# Fitting a nanobody to a PknH-like domain

A surface that mixes acidic and hydrophobic side chains poses a double problem: a binder must cover the greasy patches without stripping water from charged groups and leaving them unpaired. The target here, a PknH-like extracellular domain-containing protein from Mycobacteroides, offered such a site, with glutamates and aromatic rings spread over strands and loops. All structures and binding outcomes below came from computation, and none from experiment.

Target sequence: MVVSPTYHQAVTRTVLSTVALLTAVALAGCSGTVEGQAVKPSASALGIRSINQVLPDITELAKVLGSPMKVGYPDGQPGGADILSGGFKGAEPAECVPVKLSGAQGTYQGARVKSAVVIEWETSTELKAFPRPFFSVQAAVVELGSHGDARDLYARASTLWQRCQGKTIVTHDVAVTGETFADNITQVSDAKGMLTAVDVQSAVGTSTSPNRYQRAFTAVSEYLVDVRVVNTAWRTGDSMNPDNAVAVAQLIASRISSPS

Starting nanobody sequence: EVQLVESGGGVVQPGGSLRLSCAASGHMSSMYFMYWYRQAAGIERELIASISYLGGTKYADSVKGRFTISRDNSENTMYLQMNSLRAEDTGLYYCVKVRFSPFKEDDITTVWGQGTLVTVSS

Folding the sequences together gives this model.
Amino acid sequence: MVVSPTYHQAVTRTVLSTVALLTAVALAGCSGTVEGQAVKPSASALGIRSINQVLPDITELAKVLGSPMKVGYPDGQPGGADILSGGFKGAEPAECVPVKLSGAQGTYQGARVKSAVVIEWETSTELKAFPRPFFSVQAAVVELGSHGDARDLYARASTLWQRCQGKTIVTHDVAVTGETFADNITQVSDAKGMLTAVDVQSAVGTSTSPNRYQRAFTAVSEYLVDVRVVNTAWRTGDSMNPDNAVAVAQLIASRISSPS
Amino acid sequence: EVQLVESGGGVVQPGGSLRLSCAASGHMSSMYFMYWYRQAAGIERELIASISYLGGTKYADSVKGRFTISRDNSENTMYLQMNSLRAEDTGLYYCVKVRFSPFKEDDITTVWGQGTLVTVSS
């Protein structure tokens, strides 16, 4: 993975990118109003020039997961709200789709999305056809208009996820197979600012083993971090760190809090 | 890039059996669906079997009960077991991999193999 050149700027810039942001926010209050709001620094004023700079490199990710990793698809190109998933038409109950799907647009409905990034990583297969463990890691990071907006959205998501505890989302596969999937939402928890769940996904009408997706969602500054991890090579009797999604979410959150 | 390589085709008598293999040069991740298509001379390609990443299978009526699709994710390989072969099963057999993006439901990537020839003749 190539680290962004702007990511390695060694000079701590106490120099006032914040001045430019002060003038931008002051447009809302600068037209001579007494009610002008104090300008709060954005993530760009704190040294984050593009949202993809908060994404860990594959070496850091591999250390956290204990498995060699590579970038998959999508590959972490920044965008607006339009790069987030519209969900799955025909999924029922539709309101619970954000619990099974990282980066669902419904999570951010009504919020001011300034930027977003979505990425998949997966275990590298250089030495094996299908190594064990084989992780698929999906993440979405979304920048909102303010720290308060992110906090409020986290609270809204927590309420929603808790209402979805114990529900099963049935999704008809619109691809060429026509397969129906069932996602059973379990183990919803909101603890220490980290919202978590386990999504148990199976194919309806088959006797195959389900996939068990670990979910983690958190707010840091004006950002929401939304992670989904699965080991698709898991077999009965294998051990698995139950906190892999949390660990990835914490890694991303630490990069937001301490940009290099 | 992922590439697909079919093998196991050949000449067989009616009533015989063949096992086709499809090896991927990359890996078959959790979001990949796999298919077998066949094409007889002068006919459009026919979807004959499919298998999802969760193991669900579907078959065309023309092969149901005679053909079995399977996948081995640990070997990055898909198989088609063909039993009770008939002359009308003669054709070029393609494996196909389809990936759906978890972030955009209409973002679909399709990869075709080159095909392996099956000839059923006395």
């Amino acid at each position: 993975m190539v680290v962004s050149p702007t990511y390695h700027q060694a000079v701590t810039r106490t120099v006032l990118s914040t001045v430019a942001l002060l003038t931008a926010v002051a447009l809302a209050g600068c037209s001579g109003t007494v009610e002008g709001q104090a300008v709060k620094p954005s993530a760009s004023a704190l040294g984050i020039r593009s949202i993809n700079q908060v994404l860990p490199d594959i070496t850091e990710l591999a250390k956290v997961l204990g498995s060699p990793m590579k970038v998959g698809y999508p590959d972490g190109q920044p965008g607006g709200a339009d790069i987030l998933s519209g969900g799955f038409k025909g999924a029922e109950p539709a309101e619970c789709v954000p619990v099974k799907l990282s980066g669902a647009q419904g999570t951010y409905q009504g919020a001011r999305v300034k930027s977003a990034v979505v990425i998949e990583w997966e275990t590298s297969t250089e030495l094996k056809a299908f190594p064990r463990p084989f992780f698929s890691v999906q993440a979405a990071v979304v920048e909102l208009g303010s720290h308060g907006d992110a906090r409020d959205l986290y609270a809204r998501a927590s309420t929603l996820w808790q209402r979805c505890q114990g529900k099963t989302i049935v999704t008809h596969d619109v691809a060429v197979t026509g397969e129906t999937f069932a996602d059973n939402i379990t183990q919803v928890s909101d603890a220490k600012g980290m919202l978590t769940a386990v999504d148990v996904q199976s194919a309806v009408g088959t006797s195959t083993s389900p996939n068990r997706y670990q979910r983690a969602f958190t707010a840091v500054s004006e950002y929401l971090v939304d992670v989904r991890v699965v080991n698709t090579a898991w077999r009965t009797g294998d051990s698995m760190n139950p906190d892999n999604a949390v660990a990835v979410a914490q890694l991303i959150a630490s990069r937001i809090s301490s940009p290099s | 890039e992922v590439q697909l390589v079919e093998s196991g085709g050949g000449v067989v008598q009616p009533g015989g059996s063949l096992r086709l293999s499809c090896a991927a040069s990359g890996h078959m991740s959790s979001m990949y669906f796999m298919y077998w298509y066949r094409q007889a001379a002068g006919i459009e390609r026919e979807l004959i079997a499919s298998i999802s990443y969760l193991g669900g299978t579907k078959y065309a009526d023309s092969v149901k009960g005679r053909f079995t699709i399977s996948r081995d994710n640990s070997e990055n390989t898909m198989y088609l077991q063909m039993n009770s072969l008939r002359a009308e099963d003669t054709g070029l057999y393609y494996c196909v991999k389809v990936r759906f993006s978890p972030f955009k439901e209409d973002d679909i990537t399709t990869v075709w193999g080159q095909g392996t020839l099956v000839t059923v003749s006395s």

Residues were numbered sequentially along each chain, without an antibody numbering scheme. Each candidate was made from, and compared with, the best design so far, called the parent.

## CDR2 and CDR3 against the target's loops

The first candidate combined G56S in CDR2 with V98E and S101N in CDR3, and its predicted affinity went up. Binder G56 had only grazed target E179 and T206, whereas serine supplied a hydroxyl, hydrogen-bonding to E179 and resting against T206. Binder V98 and S101 had made no lasting contact, but E98 now brushed target V176 and N101 lay against target Y73 and P74. The pose shifted, and binder S52 exchanged its hydrogen bond to target E179 for contact with target F181. No mutation could be credited alone, and all three passed into the new parent.

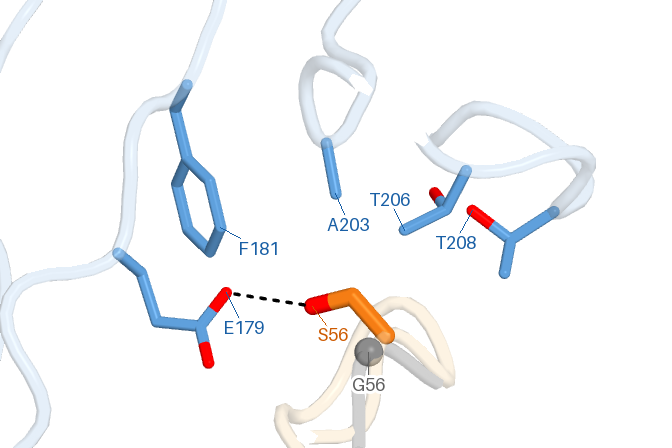
G56S is shown near target E179, F181 and T206, with the old side chain gray, the new one orange and target residues blue. Here and below, any dashes link polar atoms that lie close in one sampled model; some don't hold up in repeat predictions, and the text doesn't count them.

## CDR1 and its acidic and hydrophobic neighbours

With M28E present, the binder's hold was predicted to stay about the same. Methionine had lightly touched target E122 and F134, and glutamate was similarly peripheral beside target K70, G72 and E122, forming no salt bridge with the lysine. The backbone of binder S29 gained a hydrogen bond to target E122, while binder F100 lost contact with target A175. The parent was kept.

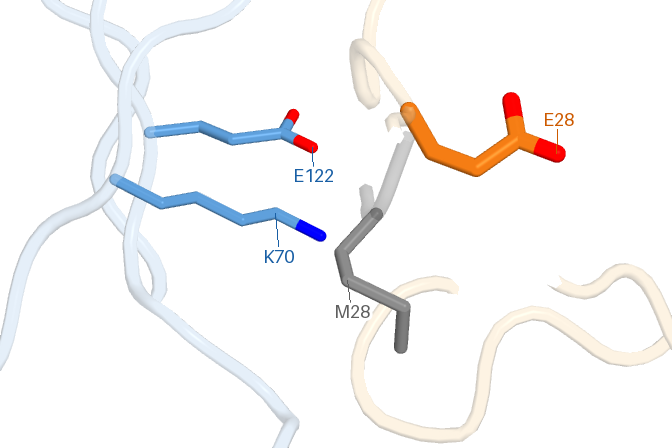
M28E is shown beside target K70 and E122, with the old binder laid onto the new pose.

Modelling placed the candidate carrying S29N, S30K and E105D below the parent. Both serines had been marginal, while binder N29 hydrogen-bonded to target E120 and binder K30 leaned on target T232. In CDR3, however, E105 had packed against target F88, and the shorter aspartate only skimmed that ring and its neighbours. Lost reach may have outweighed the new contacts, though the three effects could not be separated. None was retained.

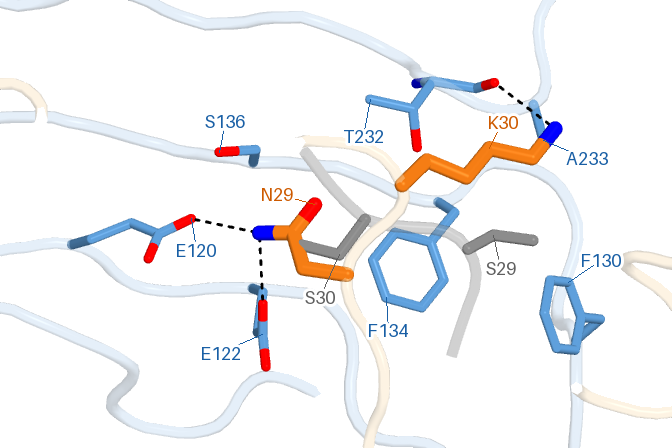
S30K and S29N are shown among target E120, E122, F134 and T232.

Judged against the parent, F33R had a far looser predicted hold and was dropped. The binder's phenylalanine had nestled among target V174, A175, E179 and F181, whereas arginine lay against A175 and T177 of the target. As the pose moved, CDR2 regained one interaction but lost others, including the hydrogen bond from binder Y53 to target Q201. A flexible, charged chain was probably a poor substitute for a flat ring here, even with a glutamate nearby.

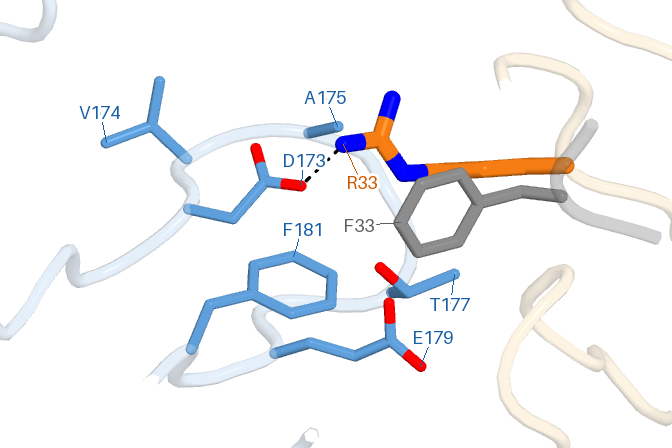
F33R is shown with target V174, A175, T177, E179 and F181.

## Where CDR1 and CDR3 share the surface

For H27Y, R99G and N101L together, predicted affinity stayed about the same. Binder H27 had rested on target K70; tyrosine instead lay against target G72, Y73 and E122 and hydrogen-bonded to target E120 and E122. Glycine gave up the arginine's salt bridge with target E120 and its packing against target Y73, while binder L101 kept target Y73 but lost P74. Gains and losses may have cancelled in the shifted pose, and the parent remained.

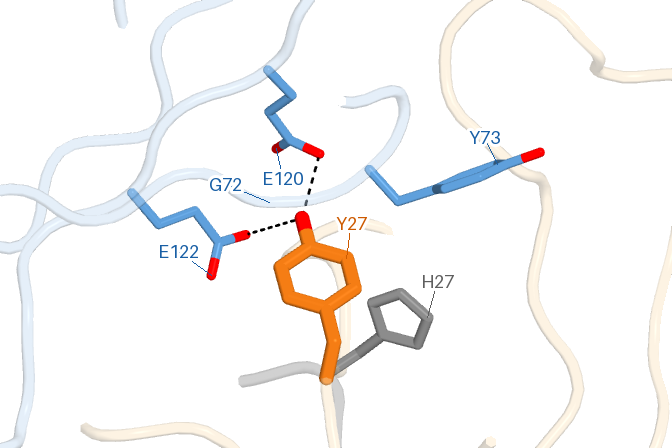
H27Y is shown with target G72, Y73, E120 and E122, with the old binder superimposed on the new pose.

With F33W in place, the hold was expected to remain roughly unchanged. Like phenylalanine, tryptophan covered target V174, A175 and F181, and its side chain, which carries an NH donor, hydrogen-bonded to target E179. The pose shifted, and binder S52 and F100 lost packing contacts. Set beside the arginine result, this suggested that the patch suited an aromatic ring but did not reward a larger one. The binder kept F33.

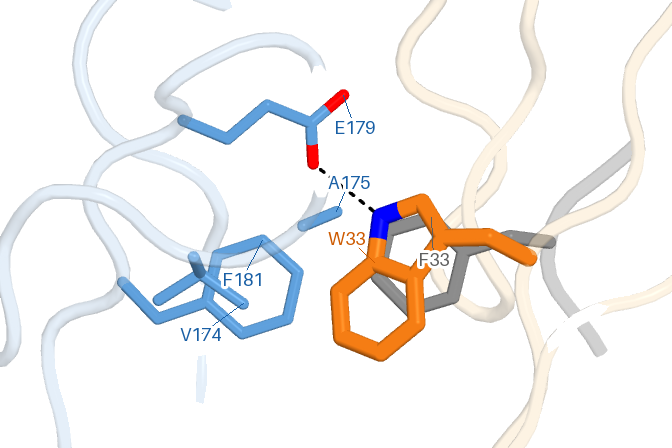
F33W is shown against target V174, A175, E179 and F181.

The calculation put P102I about level with the parent. This CDR3 proline had touched target P74 and Q138, of which isoleucine kept only Q138, and binder F100 came away from target A175. The backbone restraint imposed by proline therefore seemed dispensable, but the mutation was not carried forward.

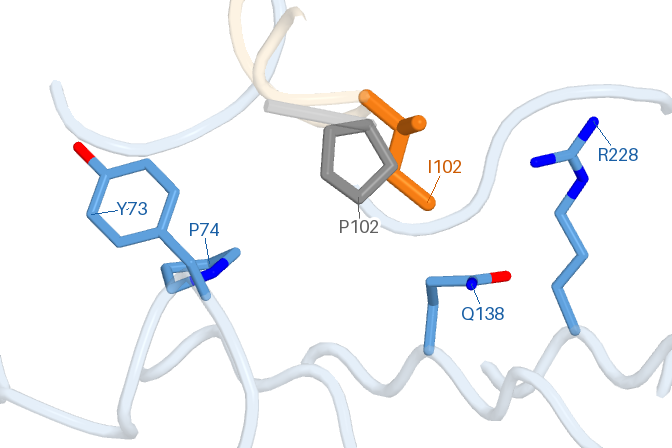
P102I is shown near target Y73, P74, Q138 and R228.

## CDR2 around target F181, and the rim of the site

Compared with the parent, the candidate with S30N and L54D had a far looser computed hold. Binder S30 had only brushed target E120 and E122, but binder L54 had fitted against target F181, Q201, S202, A203 and N211, with a backbone hydrogen bond to target T208. The candidate could not be placed reliably, so its contacts were unknown. Burying a carboxylate where leucine had sat would plausibly be costly, although S30N could not be excluded as a cause. Both were discarded.

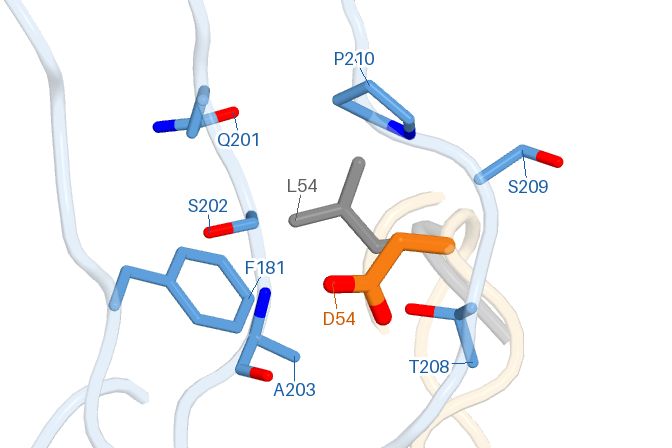
L54D is shown among target F181, Q201, S202, A203 and T208, with the variant laid onto the parent's pose.

Predicted affinity for the M28Y, S52Y and F100Y candidate went down. Binder Y28 packed against target T125 and F134, where methionine had been peripheral, and binder Y100 met target F88 instead of A175. Binder S52 had touched target F181; tyrosine added packing against target E179 and A203 and hydrogen bonds to target T177 and E179. Yet the pose moved, and binder Y53 and L54 both lost target F181. The bulky Y52 may have displaced its neighbours, a reminder that new contacts can cost existing ones. The parent stood.

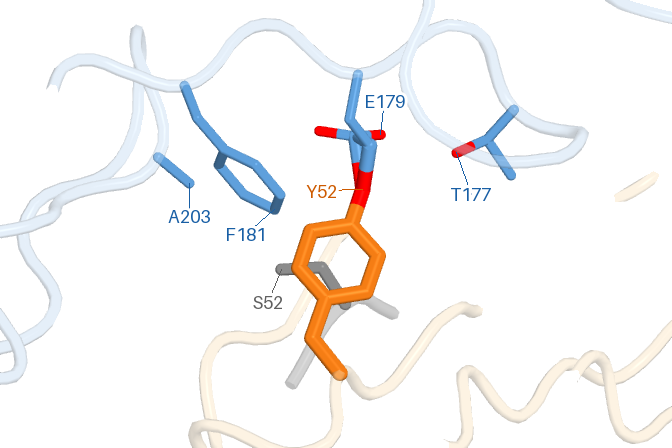
S52Y is shown with target T177, E179, F181 and A203.

With M28H and F100Y present, the hold was predicted to tighten. Histidine settled against target F134, which methionine had scarcely reached, while binder Y100 kept the phenylalanine's contact with target A175. Binder Y53 lost its hydrogen bond to target Q201. Ring-to-ring packing by the histidine may have helped, but neither mutation was tested alone, and tyrosine had also reached target F134 in the preceding candidate. Both mutations entered the new parent.

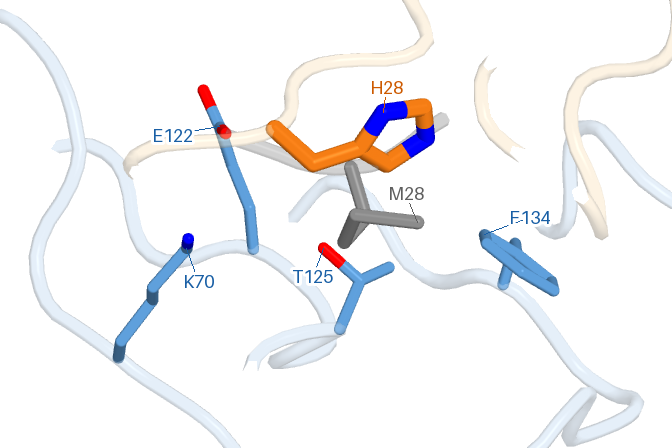
M28H is shown near target K70, E122, T125 and F134, with the old binder laid onto the new pose.

## The target's V174 loop and the Y73 region

Modelling ranked the S29N and F33V candidate far below the parent. Binder S29 had grazed target E120 and E122, and asparagine made a backbone hydrogen bond to the latter. Valine, however, barely reached target A175, where phenylalanine had covered target V174, A175 and F181. The pose shifted, and binder S56 left target T206. Although S29N complicated the comparison, the results at binder position 33 together suggested that hydrophobicity without a broad ring was insufficient. Neither mutation was kept.

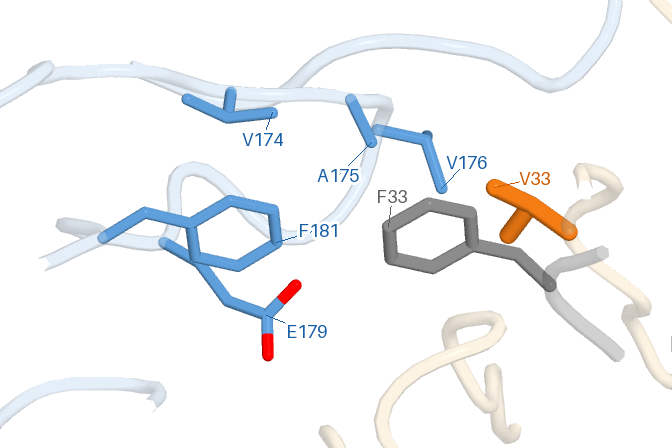
F33V is shown beside target V174, A175, V176, E179 and F181.

Judged against the parent, R99F had a firmer predicted hold. In this parent, arginine had packed against target Y73 without its earlier salt bridge to target E120. Phenylalanine preserved that packing, probably at a lower cost in shedding water. Binder S30 also gained hydrogen bonds to target E120 and S136, while binder M31 lost target Y213, so part of the benefit may have arisen indirectly in CDR1. This candidate became the parent.

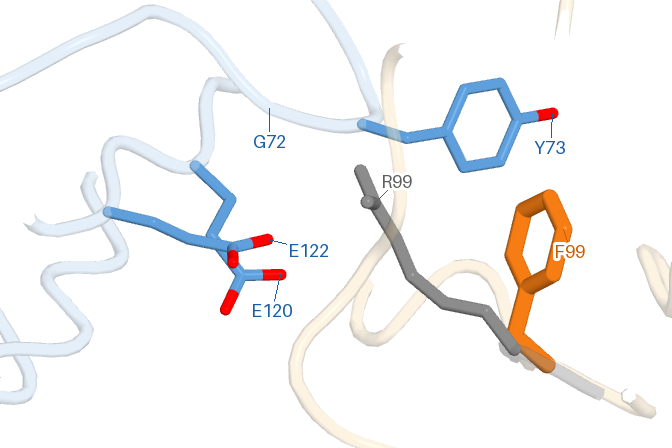
R99F is shown with target G72, Y73, E120 and E122.

## The CDR3 and CDR2 tips on the strands

Predicted affinity for F103S fell steeply. The binder's ring had been surrounded by target P74, S102, V118, I119, Q138 and A139. Serine kept the backbone pairing with target S85, still touched target V118, and added hydrogen bonds, including to target Q138 and the backbone of target S102. These probably could not repay the lost hydrophobic burial, since polar groups also bond well to water. The binder retained F103.

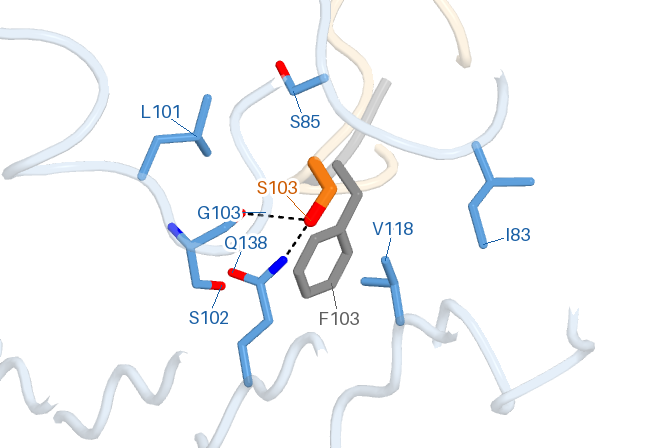
F103S is shown among target S85, S102, V118 and Q138.

With L54Y, G55Q and K104N present, the hold was expected to loosen greatly. Tyrosine kept the leucine's contacts with target F181, Q201 and N211 and hydrogen-bonded to Q201, but lost target S202 and A203. Binder Q55, like glycine, only brushed target T208, and binder N104 lost the lysine's faint contacts with target D82 and S85. Binder S56 also lost its hydrogen bond to target E179. A poorer fit by tyrosine or the loss of glycine's backbone freedom could have contributed, but neither was isolated. The parent was unchanged.

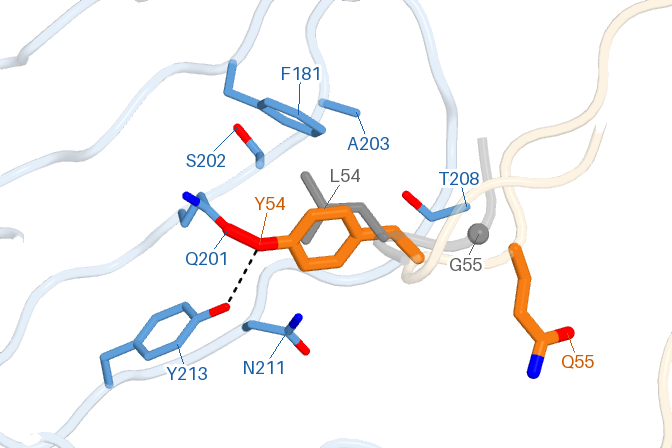
L54Y and G55Q are shown with target F181, Q201, S202, A203, T208 and N211.

## The interface as a whole

The best design overall was the R99F candidate, which carried M28H, G56S, V98E, R99F, F100Y and S101N. It was predicted to bind far better than the start, with a confidently modelled interface.

Final sequence: EVQLVESGGGVVQPGGSLRLSCAASGHHSSMYFMYWYRQAAGIERELIASISYLGSTKYADSVKGRFTISRDNSENTMYLQMNSLRAEDTGLYYCVKEFYNPFKEDDITTVWGQGTLVTVSS

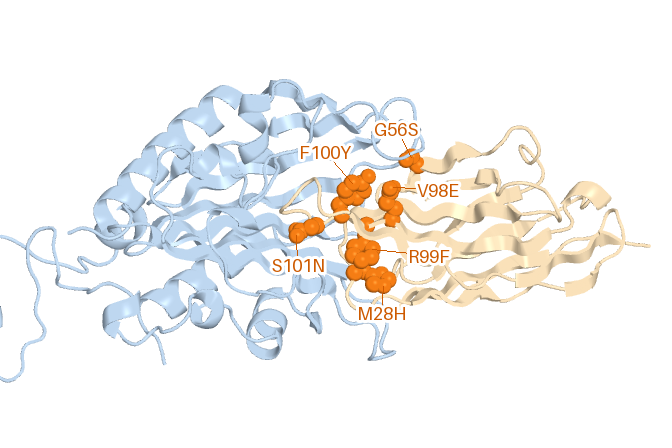
The whole final complex is shown with the target pale blue, the binder pale orange and side chains that differ from the start as orange spheres.

The predictions favored hydrophobic anchors of suitable shape on the binder: an aromatic ring at 33 against target V174, A175 and F181, phenylalanine at 103 among target P74, V118 and Q138, and phenylalanine over arginine at 99 against target Y73. Leucine at 54, beside target F181 and A203, also appeared preferred, though it was changed only alongside other mutations.

Around these anchors, the favored design placed polar side chains, with binder S30 bonding to target E120, binder S56 to target E179, binder H28, N101 and D107 engaging target Y73, and binder E105 reaching target F88. Their individual contributions remained unresolved. The predictions disfavored arginine at 33 and serine at 103 and, less certainly, valine at 33, aspartate or tyrosine at 54 and added bulk at 52. Extra hydrogen bonds did not rescue predicted binding in candidates that gave up an anchor's packing.